# Editing a minibinder against a Zobellella metal-binding protein

Target, a metal-binding protein from Zobellella: MVQQRRLFNPETEMTHAHDLLHTLLAHARPVPATHIHAFVAERFGKAARFCTCSHQDLSLDELLPIMQAKGKLVLTEQGWQLNFAEVCAH

Starting binder: GKLLSGPPEITVERNPKRNLALIKMIVADENGVDNVAGVLLDLRKKDGRAKWFFNDGKLQEMTFEEVEKEMKKRFSKRNVRLFMEALMEVLRQQ

The predicted pose of the binder on its target:
Amino acid sequence: MVQQRRLFNPETEMTHAHDLLHTLLAHARPVPATHIHAFVAERFGKAARFCTCSHQDLSLDELLPIMQAKGKLVLTEQGWQLNFAEVCAH
Amino acid sequence: GKLLSGPPEITVERNPKRNLALIKMIVADENGVDNVAGVLLDLRKKDGRAKWFFNDGKLQEMTFEEVEKEMKKRFSKRNVRLFMEALMEVLRQQ
Repeated sequence: MVQQRRLFNPETEMTHAHDLLHTLLAHARPVPATHIHAFVAERFGKAARFCTCSHQDLSLDELLPIMQAKGKLVLTEQGWQLNFAEVCAH
Repeated sequence: GKLLSGPPEITVERNPKRNLALIKMIVADENGVDNVAGVLLDLRKKDGRAKWFFNDGKLQEMTFEEVEKEMKKRFSKRNVRLFMEALMEVLRQQ
């Protein structure tokens, strides 16, 4: 039953997008588009699901366009990188 | 471990809207692998503290003296000095 799976409150086991943004902030170089899945899997696990303030249970492929549309991430020829102009000072 | 003594690449990025500065130093080791240390500064807080990180480690809030000690564990004396000078210059430009 789909309703019963929601009772597990997956937010307690999910990775918040902010953690990915901080990881990219601390990384030396942009992460090439061909490497971003391996990069994320090494740090958060292959089975990682992501959340934001307004989205739950996202794959990485769902999260990246959302972060790009919000201006928090930029994809260039060198790869994915944090847009520091949009960092929140938590 | 051997101290990181190669030529440093130091960058400063600013977010004036949120009063943040990010200072990074990248030094390649003997195998050409980049290592990065840095601090995220909240320029409003004039409290002698910053969020420090090394490679993909979590940001850790500490005093500037503690940052320098962490840097000395990993980088040559010259590279630590250059990083700390960049940090002080950012603070001076406030």

All structures and binding changes here come from a computational model scoring predicted interfaces, not from measurement.

## Variant 1

The binder edits E13V, R18Y, D34Q and K51L greatly reduce predicted binding, so the starting design remains the parent. The model cannot place this variant reliably. In the parent, binder E13 rests on target F84, binder R18 meets target C88, and binder D34 forms a salt bridge with target R29. Neutralizing that acid is one plausible cost.

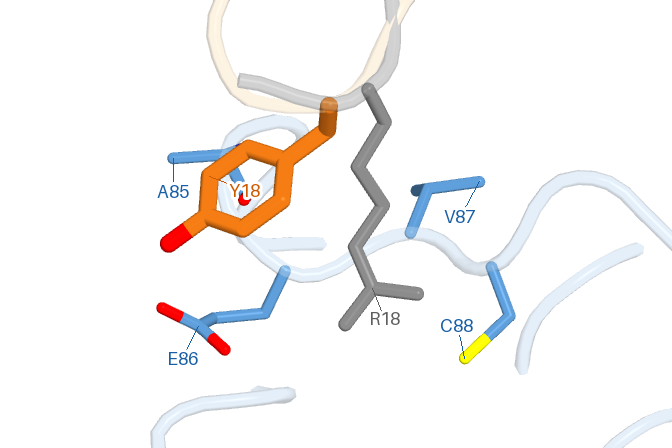
R18Y overlaid on the parent's pose near target A85, E86, V87 and C88, with the old side chain gray, the new one orange and target residues blue. Throughout, dashed lines are the polar contacts of just the one model drawn; the text counts only contacts that most of the models share.

## Variant 2

With R18N, D56Y and L82R, the design scores above the parent and replaces it. Binder Y56 gives up aspartate's salt bridge to target R43, but keeps a hydrogen bond to target H27 and lies against target T23, A26, H27 and R43. That broader surface may outweigh the lost charge pair, though the edits are not separated. Binder G57 gains a backbone hydrogen bond to target H22. Binder N18 trades target C88 for a hydrogen bond to the target's V87 backbone and contact with its A89, while binder R82 has no steady partner.

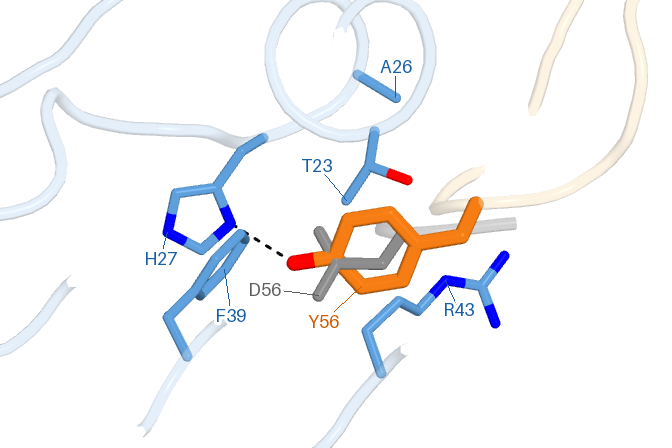
D56Y with target T23, A26, H27, F39 and R43.

## Variant 3

E13R and I26W score far below the parent and are dropped. Binder R13 still meets target F84, and binder W26 target A28. Nearby contacts rearrange, with some gains, but binder D34 leaves target A28 and binder N15 loses a hydrogen bond to target V87. Either the charge reversal or tryptophan's bulk could be responsible.

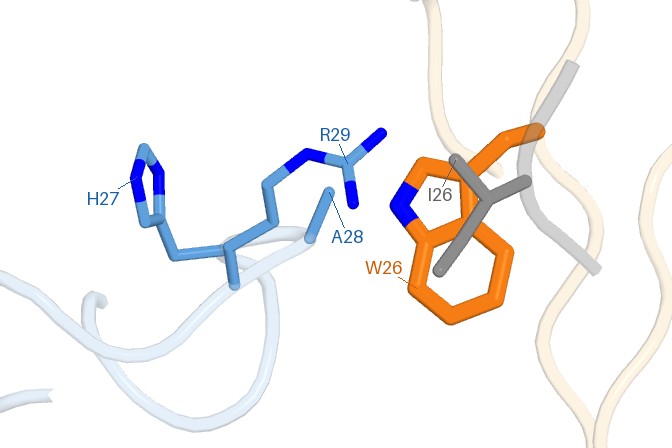
I26W with target H27, A28 and R29.

## Variant 4

K17N, A21W, N35Q and W52F improve predicted binding, and all are carried forward. Where binder K17 only grazes target E86, asparagine hydrogen-bonds to the backbone of target A85. Binder P16 also settles against that alanine, and binder L40 reaches target L25, although binder N18 leaves target A89. A better-seated loop is a reasonable guess, since the other edited side chains make little or no target contact.

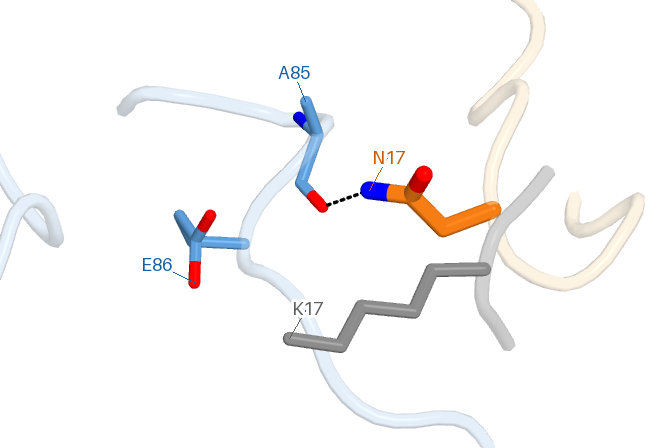
K17N with target A85 and E86.

## Variant 5

The combination L20M, K24M, D34L and F53Y is far inferior by the score and is discarded. No dependable pose emerges. Methionine cannot supply binder K24's hydrogen bonds to the target backbone at L25 and H27, nor can leucine form a salt bridge with target R29. Both losses probably hurt, but the edits at binder 20 and 53 also alter interface side chains.

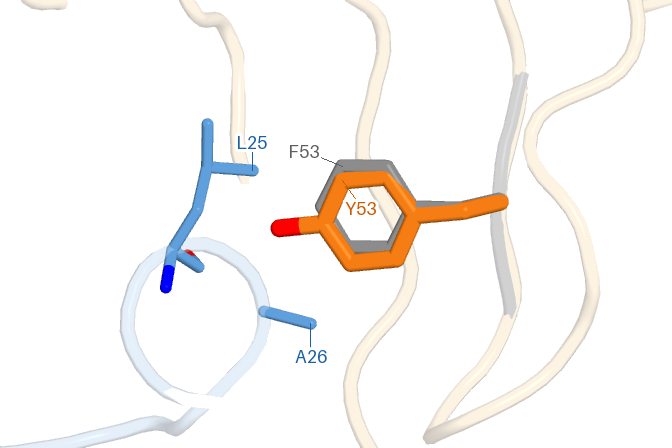
F53Y overlaid on the parent's pose, with target L25 and A26.

## Variant 6

After D34E and R44K, predicted affinity is higher, making this the new parent. Binder E34 keeps both the contact with target A28 and the salt bridge to target R29, while binder K44 loses arginine's glancing touch on target A89. The longer acid may reach its partner more comfortably, but the contacts themselves do not explain the gain.

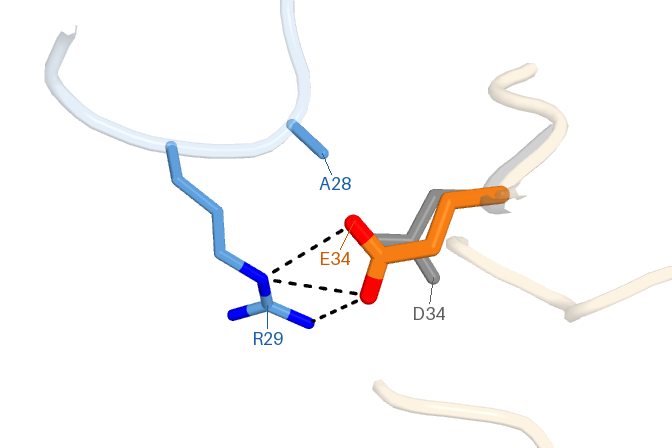
D34E with target A28 and R29.

## Variant 7

L20P, Q35K and Y56G sharply lower predicted affinity, and the parent stays. Binder G56 makes a backbone hydrogen bond with target A26 but loses all the ring's packing. Binder P20 retains leucine's contacts with target F84, V87 and A89, yet proline lacks a backbone NH and may distort this strand. Binder position 35 has no steady contact either way.

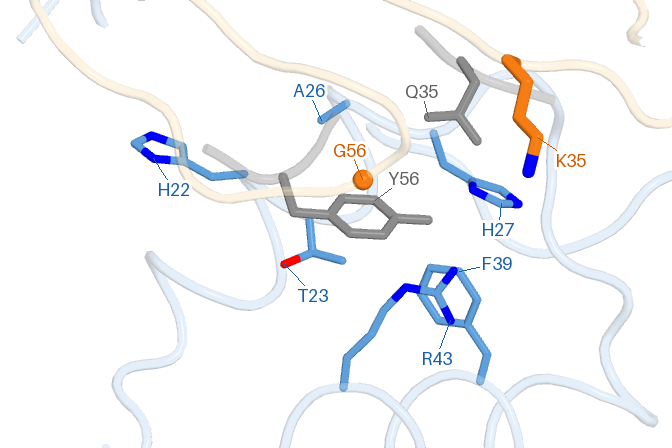
Y56G and Q35K with target H22, T23, A26, H27, F39 and R43.

## Variant 8

With N15V and W21N, the variant scores far below the parent and is set aside. Its placement is uncertain. In the parent, binder N15 hydrogen-bonds to the target backbone at F84 and V87, which valine's side chain cannot do. Binder W21 hardly reaches the target, though replacing it might affect the binder's fold.

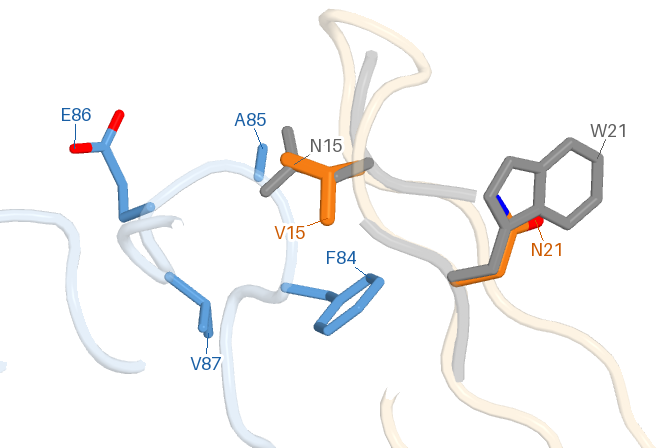
N15V and W21N overlaid on the parent's pose, with target F84, A85, E86 and V87.

## Variant 9

L22V and Y56F reduce predicted binding, and neither is kept. Binder F56 loses the hydrogen bond to target H27 and retains only its contact with target R43, suggesting that tyrosine's hydroxyl helps position the ring. Binder V22 still touches target L25 and F84, but its smaller size may contribute too.

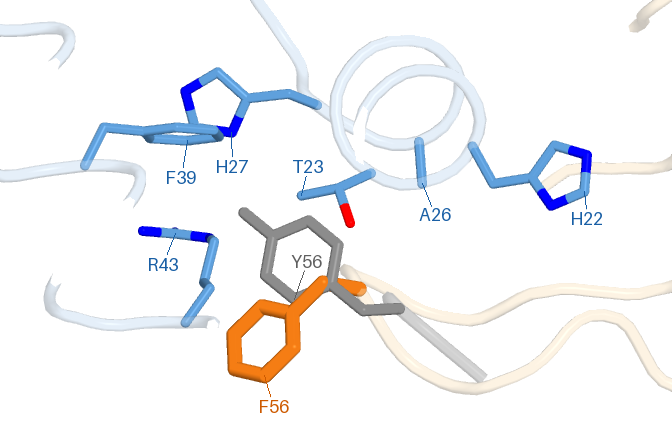
Y56F with target H22, T23, A26, H27, F39 and R43.

## Variant 10

E13F with D42L gives much lower predicted affinity, so the parent stands. Binder F13 extends from target F84 onto A85 and E86, but the pose shifts and binder N15 loses its hydrogen bonds to target F84 and V87. The ring may gain surface by displacing the loop. At binder 42, only a marginal contact with target A89 disappears.

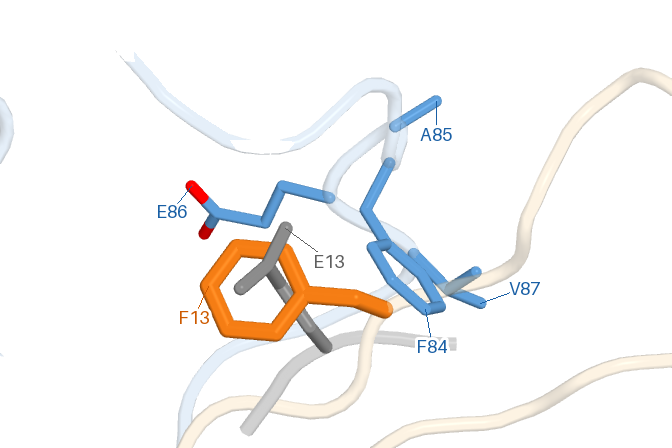
E13F with target F84, A85, E86 and V87.

## Variant 11

Together, R14Y, L22A and V36I are far inferior by the score and are not retained. Without a trustworthy pose, only the parent offers clues. There, binder L22 spans target L25 and F84, so alanine would probably leave a hollow. Isoleucine might crowd target A28, where binder V36 sits. Binder R14 merely brushes target F84.

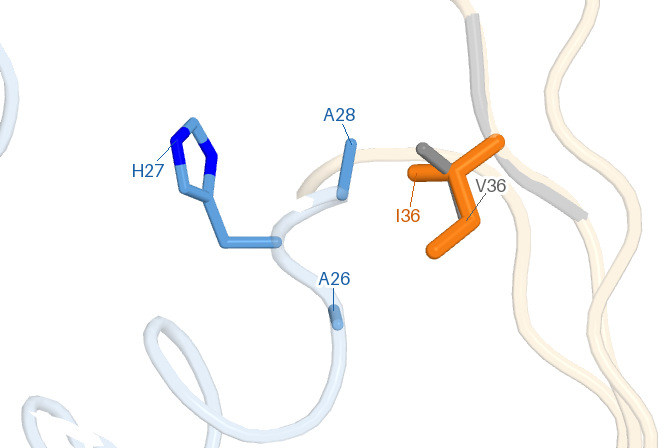
V36I overlaid on the parent's pose, with target A26, H27 and A28.

## Variant 12

For P16Y, F53M and Y56L, predicted binding is greatly reduced, and the parent is kept. Binder L56 touches target T23 and R43 but lets go of target A26 and H27. Binder Y16 loses proline's contact with target A85, whereas binder M53 still covers target L25 and A26. The losses in the two loops are the likelier culprits.

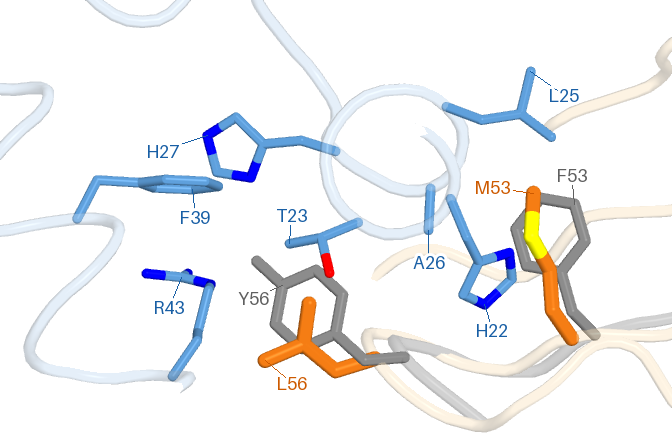
Y56L and F53M with target H22, T23, L25, A26, H27, F39 and R43.

## Variant 13

E34M and L40F put the design far below the parent by the score, and both are dropped. Binder M34 still touches target A28 but loses the salt bridge to target R29. Binder F40 adds target L25 to its contact with target F84. The missing charge is the simplest explanation, although crowding by the new ring remains possible.

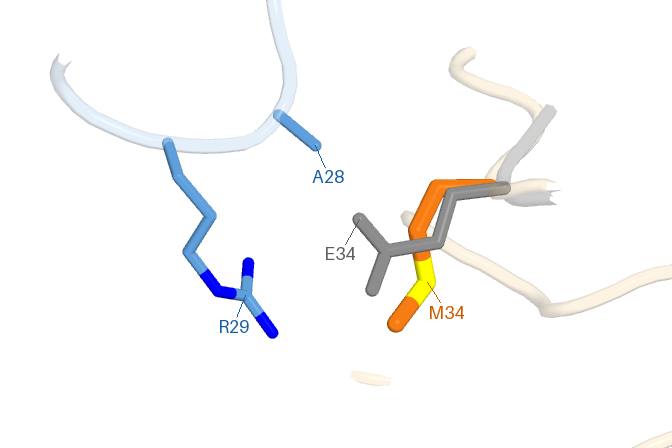
E34M with target A28 and R29.

## Variant 14

N17K, W21A, V39I and Y56G lower predicted affinity and are not adopted. Binder K17 loses the hydrogen bond to target A85, and binder G56 again trades the ring's contacts for a backbone bond to target A26. Binder positions 21 and 39 have little or no target contact. The drop is smaller than in variant 7, which shares Y56G, hinting that L20P or Q35K adds a cost there.

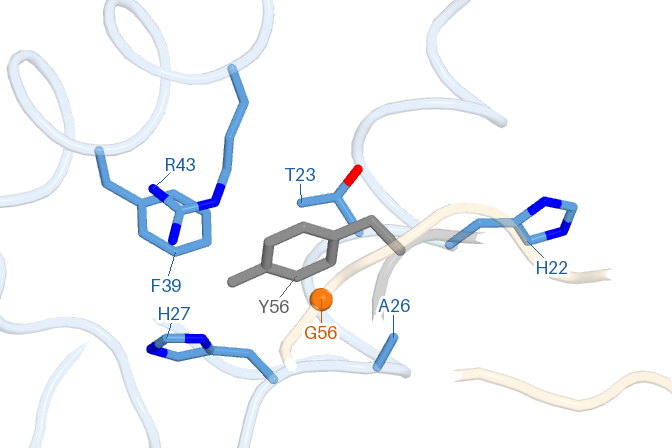
Y56G with target H22, T23, A26, H27, F39 and R43.

## Variant 15

With K24W and F53W, predicted binding is much reduced, leaving the parent in place. Binder W24 exchanges lysine's backbone hydrogen bonds for contact with target A28, which binder I26 and V36 both lose. Binder W53 hydrogen-bonds to the backbone of target A26 but leaves target L25. The two large rings seem to crowd this patch.

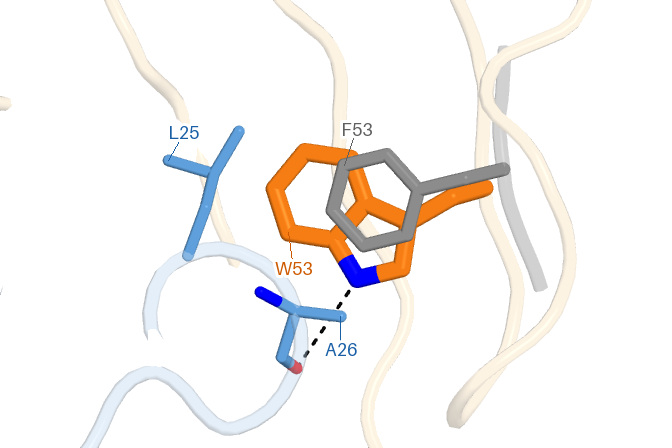
F53W with target L25 and A26.

## Variant 16

R14I, N15K, K24L and I26F score far below the parent and are discarded. The model finds no convincing placement. These edits replace binder N15 and K24, which grip separate stretches of target backbone, and add bulk beside target A28. Any of those could matter, probably more than binder R14's faint contact with target F84.

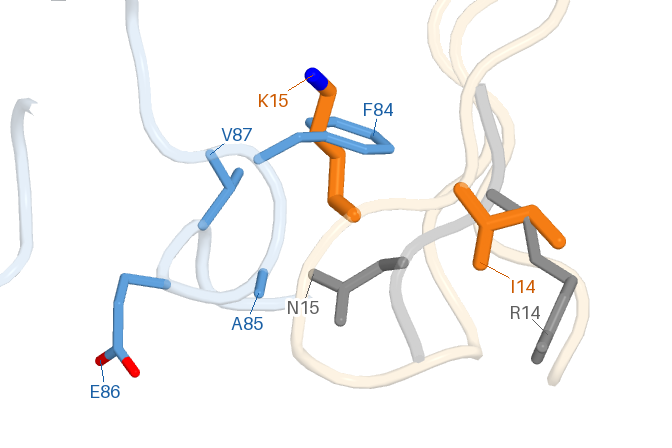
N15K and R14I overlaid on the parent's pose, with target F84, A85, E86 and V87.

## The best design and what the target wants

Variant 6 is the best overall, with predicted binding far above the start. It carries K17N, R18N, A21W, D34E, N35Q, R44K, W52F, D56Y and L82R, and its interface is confidently modelled.

Final binder: GKLLSGPPEITVERNPNNNLWLIKMIVADENGVEQVAGVLLDLKKKDGRAKFFFNYGKLQEMTFEEVEKEMKKRFSKRNVRRFMEALMEVLRQQ

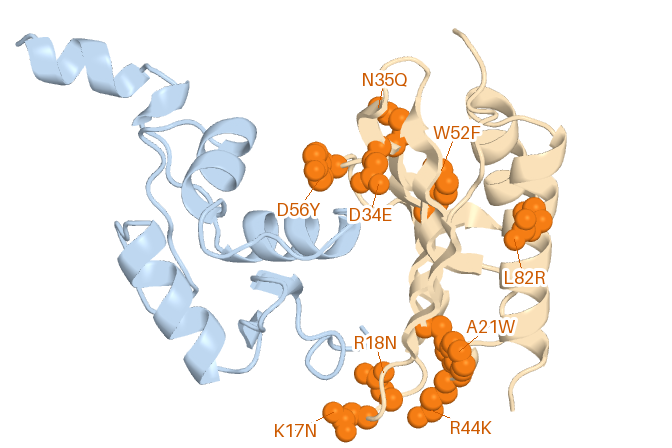
The final complex, with the target pale blue, the binder pale orange and side chains that differ from the start as orange spheres.

The predictions favor a hydrophobic sheet face with polar anchors. Binder L20, L22 and L40 cover target F84, binder F53 covers target L25 and A26, and binder I26 and V36 meet target A28. Acids at binder 9 and 34 pair with target R29. Binder K24 hydrogen-bonds to the target backbone at L25 and H27, while asparagines at binder 15, 17 and 18 hold the backbone of the target's F84–V87 loop. At binder 56, the favored residue is tyrosine, offering both a broad ring and a hydrogen bond to target H27.

The predictions argue against neutralizing binder 34, replacing binder N15, K24 or Y56, shrinking binder L22, or adding proline or bulkier aromatics to the contacting face of the sheet. Because every variant combines edits, these preferences for individual positions remain inferences.